A binder for this site on a DUF4936 family protein from an unclassified Aquabacterium has two kinds of chemistry to satisfy at once. The surface is mostly helical, and its leucines and alanines lie beside glutamines, a serine and an aspartate, so the nonpolar parts must be covered without leaving polar groups short of partners. All structures and outcomes here are computed, and experiments might show different effects on binding.

The target sequence is: MTTADAAPAKALFIYYKVDPAHAQAFENAVRQMQTALRQSHENLTARLWVRAEAKASAQTWMETYEHPDGVSVLLATLIELAAQDLPAGQIGDRHAEMFSNID

The starting binder is a nanobody with the sequence: QVQLVESGGGLVQAGGSLRLSCAASGFTSSTYTNAWFRRAPGKEREFVAAIRNKDGSTYYTDSVKGRFTISRDHAKNTVSLQMNSLRPEDTAVYYCARLNYYYIGGIPYLNLYWGQGTRVTVSA

Co-folded model of the target and the binder:
């Protein structure tokens, strides 16, 4: 094996606006999805964050996914497909971005 | 025992069409998403298209939008991928997949179930 052929390990960051009228039910659904992902993918870290300065009627939330070996394109795709079944709560677009750790 | 079986692959010239089919059996859940993935030689599987069972919503990777159409036949428990305007870069083994939640002792799991794949070769 050579390190020149290895892809950089990547983490997945997903953010969107959330309708406060649906926030609790949507949070419950996202956390259940994250639990299912962790149960199916050993060593996966999955977290849900909110932007601290949000005082408007809609908050910005972020899902983060990290794995010691990186989040694969297949896993990222599985997460995005699962998100299609989340209940109402998201406003506008779901933005998904992959980042490499800066060593 | 759950099973997904693909058919309809073959050799076709660029610009041509093929229709892939996937027969599902043994699944008991009514909440699922059927998908097609593909794997070109030396590459990882990549998403092609999906259709949500609940409402028939469809999703496509950008490179196939306007050329490929996913559809389902609920009565026959089949899902199809109509592939038009094929290009050499569409050459791959195409896999039918199904995304399901399942529960063990009340704990949720989320996984893709896979078929065996069907080969599509698009010649220049």
């Amino acid at each position: 094996m050579t390190t020149a052929d290895a892809a950089p390990a990547k983490a997945l960051f997903i953010y969107y606006k959330v309708d406060p009228a649906h926030a609790q039910a949507f949070e419950n659904a996202v956390r259940q999805m994250q639990t299912a992902l962790r149960q199916s993918h050993e060593n996966l870290t999955a977290r849900l964050w909110v932007r601290a300065e949000a005082k408007a009627s809609a908050q910005t939330w972020m899902e983060t996914y990290e794995h010691p070996d990186g989040v694969s394109v297949l896993l990222a795709t599985l997460i995005e497909l699962a998100a299609q079944d989340l209940p109402a709560g998201q406003i506008g677009d779901r933005h998904a971005e992959m980042f490499s750790n800066i060593d | 025992q759950v099973q997904l079986v693909e058919s309809g692959g073959g050799l076709v010239q660029a610009g041509g069409s093929l229709r892939l089919s996937c027969a599902a059996s043994g699944f008991t859940s009514s909440t699922y998403t059927n998908a097609w993935f593909r794997r070109a030689p030396g590459k990882e599987r990549e998403f092609v298209a999906a259709i949500r069972n609940k409402d028939g919503s469809t999703y496509y990777t950008d490179s196939v939008k306007g050329r490929f159409t996913i559809s389902r036949d609920h009565a026959k428990n089949t899902v199809s991928l109509q592939m038009n305007s094929l290009r050499p870069e569409d050459t791959a083994v195409y896999y039918c997949a199904r995304l399901n939640y399942y529960y063990i002792g009340g704990i949720p799991y989320l996984n893709l179930y896979w078929g065996q794949g069907t080969r599509v070769t698009v010649s220049a």

Numbering runs sequentially along each chain, with no antibody scheme. At the start, the binder's CDR3 lies against target Q32 to S40, while its L99 and L112 reach a second helical stretch around target L78. Framework residues F37, F47 and W114 cover target L74, T77 and L81. From CDR2, R52 and Y59 hydrogen-bond to target Q84, and R52 also forms a salt bridge with target D85. This design is the initial running best.

The first variant, Y109->Q in CDR3, is expected to reduce affinity. The tyrosine both packs against target Q39 and hydrogen-bonds to it, whereas glutamine keeps only the bond. Binder Y103 also loses its hydrogen bond to target Q32. A polar link to Q39 seems insufficient to replace the ring.

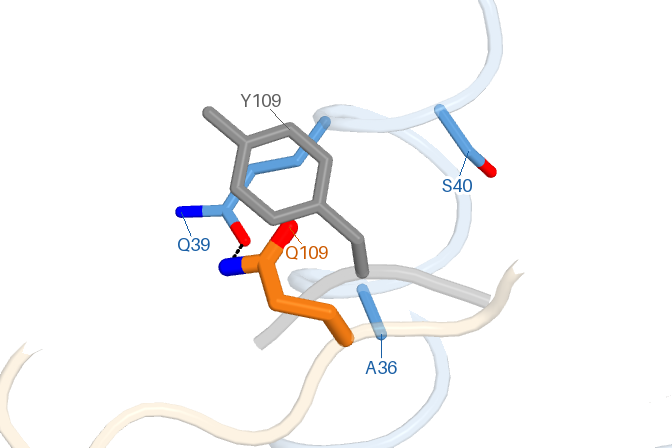
Y109->Q is shown with the old side chain in gray, the new one in orange, and target A36, Q39 and S40 in blue. Only one of the repeated predictions is pictured each time, with dashes for its possible hydrogen bonds; some don't hold up in repeat predictions, and the text doesn't count them.

With Y109->T, affinity is also expected to fall. Threonine gives up the interactions with target Q39 and only grazes target A36, and binder Y101 no longer rests on that alanine. The side chain is probably too short to stand in for tyrosine.

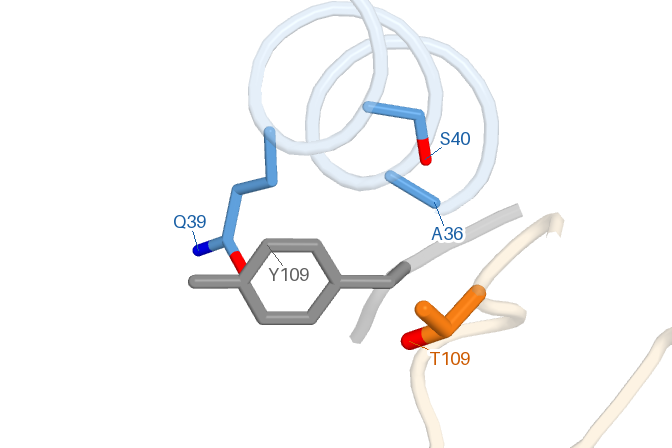
Y109->T is shown beside target A36, Q39 and S40.

P108->L + L110->A is expected to reduce affinity sharply. In the running best, P108 sits against target Q32, T35 and A36, while L110 contacts target A36 and L37 and hydrogen-bonds through its backbone to target S40. The variant has no reliable bound pose, so its contacts cannot be read, and the loss cannot be assigned to either edit.

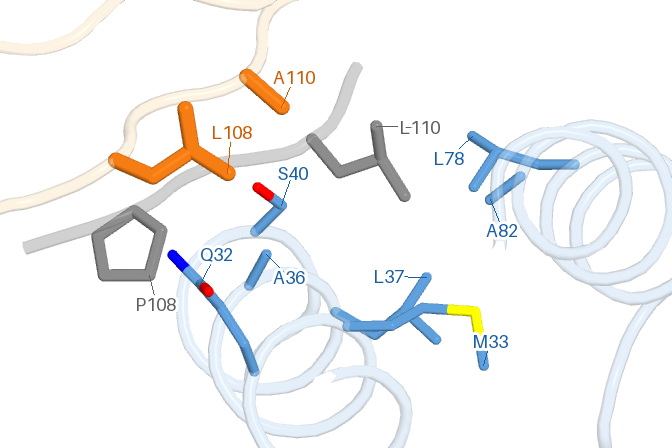
P108->L + L110->A is laid onto the earlier design's pose, with target Q32, M33, A36, L37, S40, L78 and A82.

For P108->L + L110->Y, a large drop in affinity is again expected, and again the binder cannot be placed with confidence. Enlarging residue 110 fares as badly as shrinking it, but both variants also replace the proline, which could account for much of the damage.

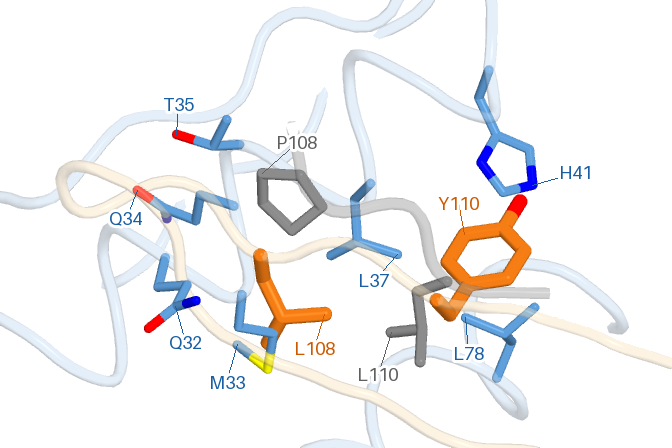
P108->L + L110->Y is laid onto the earlier design's pose, with target Q32, M33, Q34, T35, L37, H41 and L78.

Y109->V is expected to lower affinity. Like threonine, valine merely brushes target A36 and loses the tyrosine's hold on target Q39. These two side chains are similar in shape but differ in polarity, which suggests that making a short residue greasier does not compensate for its lack of reach.

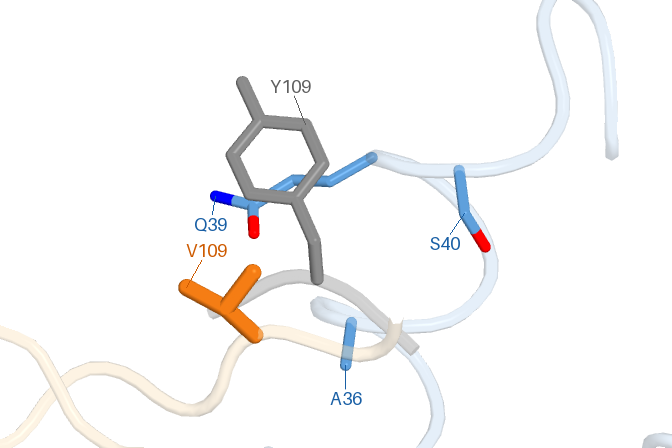
Y109->V appears with target A36, Q39 and S40.

N100->E + Y101->F is expected to leave affinity about where it is. Residue 100 has no lasting target contact in either form, and phenylalanine lies against target A36 as the tyrosine does. Binder Y103 loses its hydrogen bond to target Q32, with no evident net cost. The pair is not carried forward.

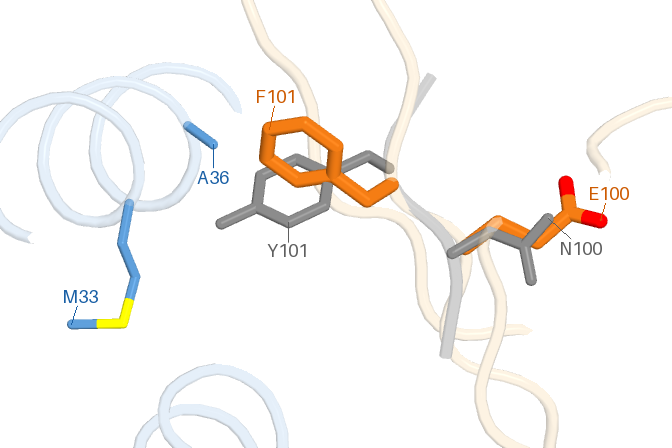
N100->E + Y101->F is shown with target M33 and A36.

The single edit P108->K is expected to cut affinity severely. The proline's fit against target Q32, T35 and A36 gives way to a complex with no dependable pose. Proline offers a compact nonpolar surface and restricts the backbone, and a flexible, charged lysine may fail on both counts.

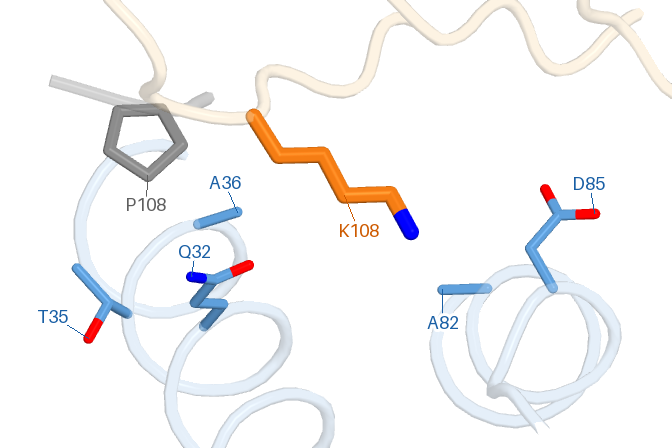
P108->K is shown with target Q32, T35, A36, A82 and D85.

Trimming the side chain with Y109->A is expected to reduce affinity. Alanine makes only glancing contact with target A36, Q39 and S40, and binder L99 loses its packing against target A82. This fits the idea that position 109 needs a substantial surface to lay against Q39.

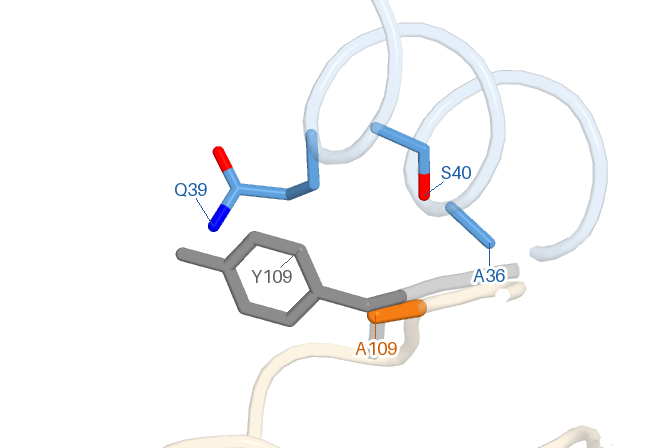
Y109->A appears beside target A36, Q39 and S40.

N53->R + I107->S is expected to enhance affinity, and this variant becomes the running best. In CDR2, N53 has no persistent partner, but arginine lies against target D85 and forms a salt bridge with it. In CDR3, serine gives up most of the isoleucine's contact with target Q39. New hydrogen bonds also appear, from binder T33 to target D85 and from the backbone of binder P108 to target Q39. Added positive charge beside the aspartate is an attractive explanation, although the smaller residue 107 might also let the loop settle, and the pair does not separate these effects.

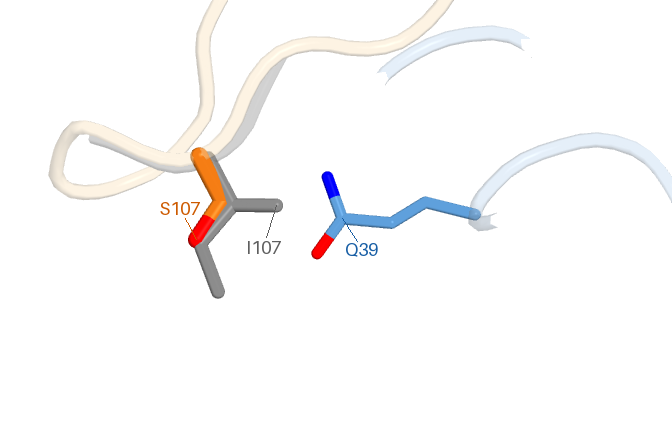
The I107->S edit is shown with target Q39.

On this new background, L99->Y + Y103->W is expected to reduce affinity greatly. L99 contacts target A82, whereas the tyrosine meets target L81 instead. Tryptophan at 103 loses the hydrogen bond to target Q32 and hardly reaches it. The larger rings may fit poorly against the helices, but either edit could be responsible.

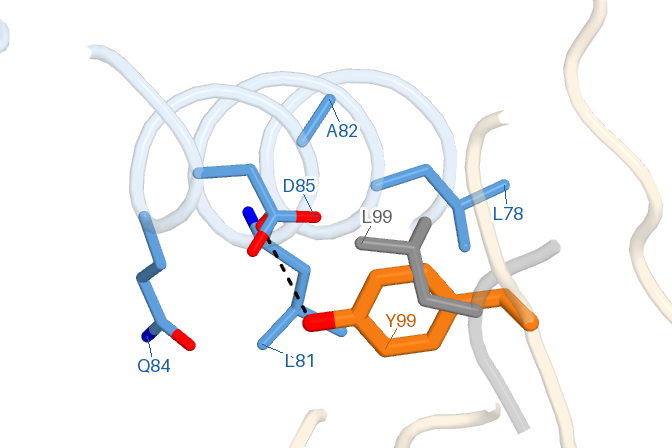
The L99->Y edit is shown with target L78, L81, A82, Q84 and D85.

S107->I + Y109->H brings a large expected loss of affinity. The restored isoleucine packs against target Q39 again, while histidine, unlike tyrosine, only skims Q39 and nearby target A36. Binder P108 gains contact with target Q32 but loses its backbone hydrogen bond to Q39. The loop seems to sit less favorably, through one edit or both.

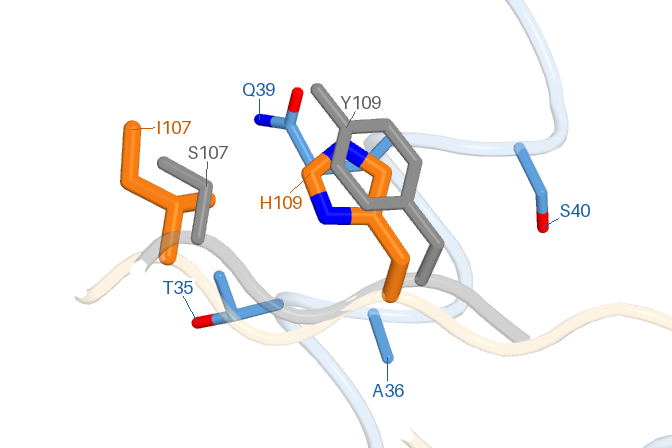
S107->I + Y109->H is shown with target T35, A36, Q39 and S40.

With S107->R + P108->A, affinity is expected to drop steeply. Arginine loses even the serine's faint contact with target Q39. Alanine just grazes target Q32, without the proline's packing against target T35 and A36 or its backbone bond to Q39. This agrees with a need for proline at 108, though the arginine may contribute.

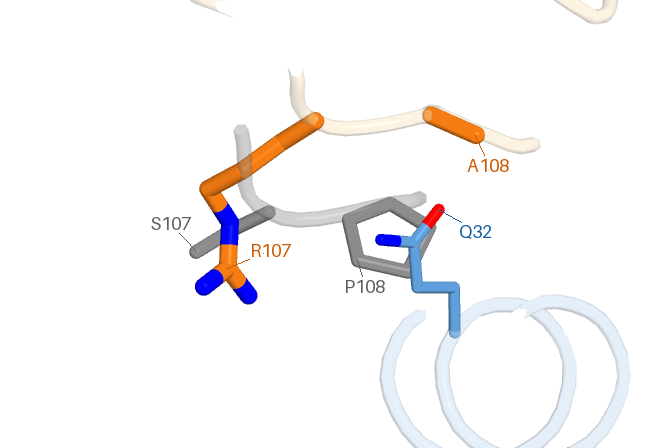
S107->R + P108->A is shown with target Q32, the old binder laid onto the new pose.

L110->S is expected to reduce affinity drastically. In the running best, this leucine touches target A36 and L37 on one helical stretch and target L78 and A82 on the other, while its backbone bonds to target S40. With serine, no trustworthy pose emerges. Since the edit stands alone, it points to the leucine as a nonpolar anchor that a small polar residue cannot replace.

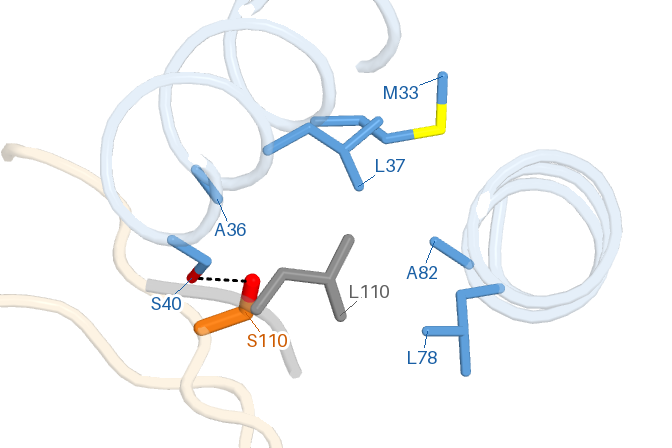
L110->S is shown among target M33, A36, L37, S40, L78 and A82.

In CDR1, N34->I is expected to raise affinity, and it joins R53 and S107 in the running best. Neither asparagine nor isoleucine keeps a contact with the target, so the interface does not explain the gain. Better packing within the nanobody is one possibility.

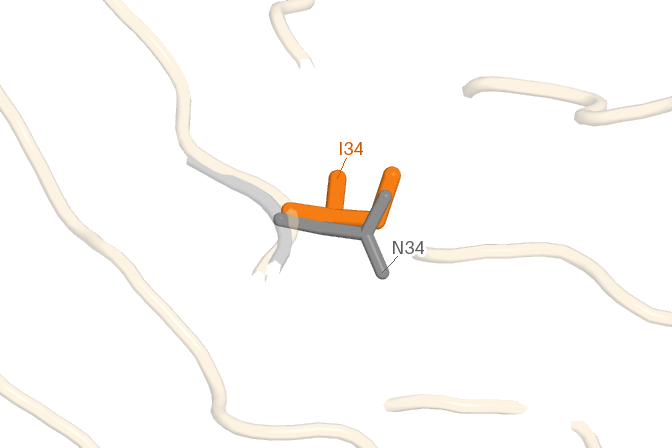
Binder edit N34->I is shown, with no target residue close enough to be drawn.

Y109->F makes little difference to expected affinity, and the running best keeps its tyrosine. That residue now rests against target Q39 and S40, and phenylalanine retains the Q39 packing. The hydroxyl thus looks dispensable in this background. Given the losses with glutamine, threonine, valine and alanine, the six-membered ring is probably what matters.

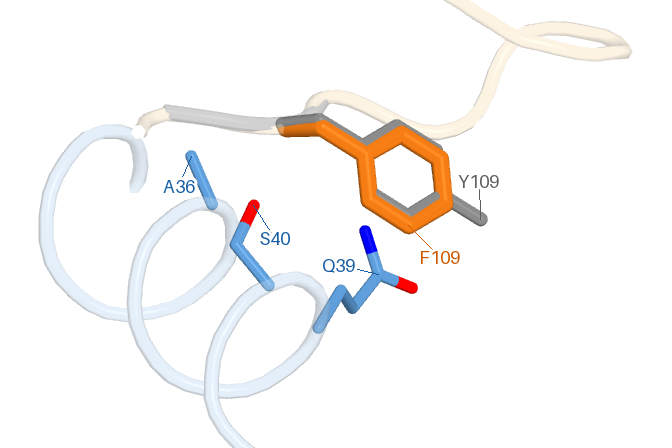
Y109->F is shown beside target A36, Q39 and S40.

I34->T + N111->Y is expected to lower affinity by a wide margin. Binder residue 34 stays out of steady contact, residue 111 only brushes target S40 and L78 in either form, and binder Y101 even gains packing against target Q32. The contacts do not account for the loss, which may arise within the binder from either edit.

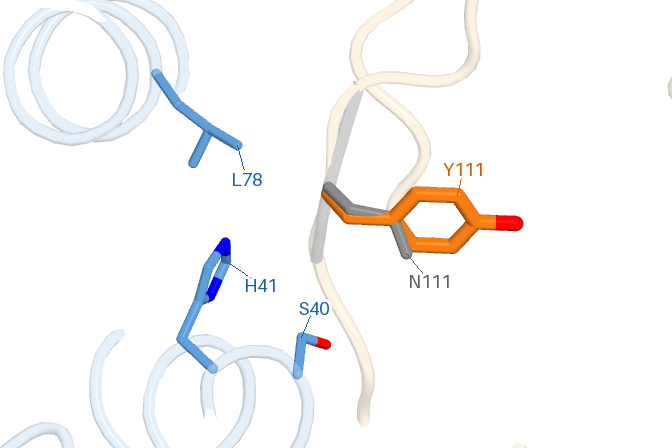
The N111->Y edit is shown with target S40, H41 and L78.

For P108->T + Y109->D, the expectation is a severe reduction in affinity. The pair removes the proline that meets target T35, A36 and Q39 along with the ring that covers target Q39 and S40, and the resulting pose is too uncertain to interpret. Both positions have proved sensitive on their own, so both may contribute.

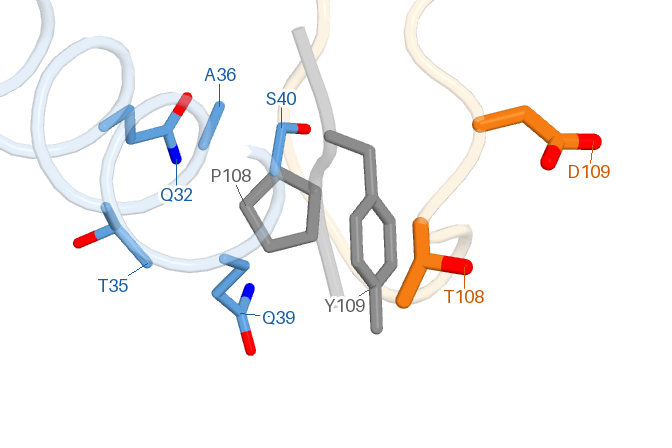
P108->T + Y109->D is laid onto the earlier design's pose, with target Q32, T35, A36, Q39 and S40.

S29->V in CDR1 is expected to enhance affinity and is carried into the running best. Neither side chain engages the target steadily. Elsewhere, binder Y101 gains a hydrogen bond to the backbone of target M33, and binder P108 gains packing against target Q32. The benefit may therefore be indirect, through a small shift in how CDR3 sits.

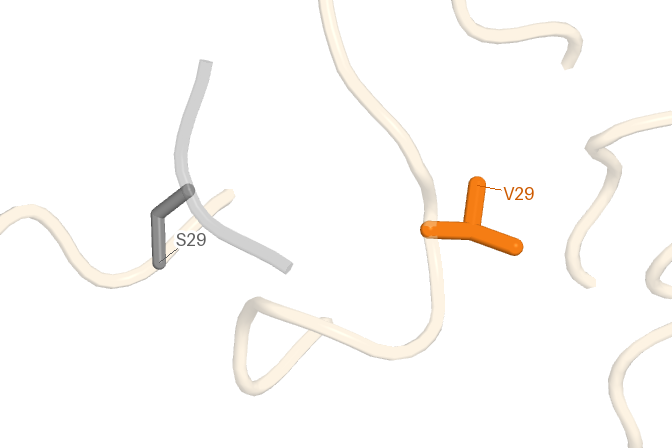
S29->V is shown with the old binder laid onto the new pose and no target residue near enough to be drawn.

The best design overall carries S29->V + N34->I + N53->R + I107->S. Its predicted interface is confident, and its affinity is expected to be far higher than that of the start.

Its sequence is: QVQLVESGGGLVQAGGSLRLSCAASGFTVSTYTIAWFRRAPGKEREFVAAIRRKDGSTYYTDSVKGRFTISRDHAKNTVSLQMNSLRPEDTAVYYCARLNYYYIGGSPYLNLYWGQGTRVTVSA

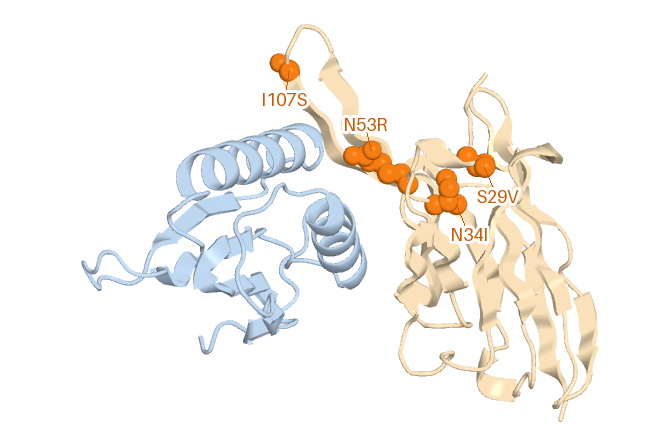
The whole final complex is shown with the target in pale blue, the binder in pale orange, and the side chains that differ from the start as orange spheres.

Taken together, the predictions favor a binder that spans both helical stretches with nonpolar side chains. Binder L110 is central, reaching target A36, L37, L78 and A82. Binder L99 and L112 and framework F37, F47 and W114 extend that cover toward target L74, T77 and L81, though none of them is tested alone. Beside the anchor, the predictions favor proline at binder 108, against target Q32, T35 and A36, and tyrosine or phenylalanine at 109, against target Q39. An aromatic ring at binder 101 adds cover over target A36.

At the polar edge, the favored arrangement has binder R52 and Y59 bonding to target Q84, and binder R52 and R53 pairing with target D85, with the caveat that R53 gains only in company with serine at 107. In CDR1, valine at 29 and isoleucine at 34 are preferred despite lacking steady target contacts. The predictions argue against replacing the proline at 108, putting a small polar residue at 110, or trading the ring at 109 for a short or flexible side chain. More tentatively, since those edits come in pairs, they also discourage bulkier aromatics at binder 99, 103 and 111.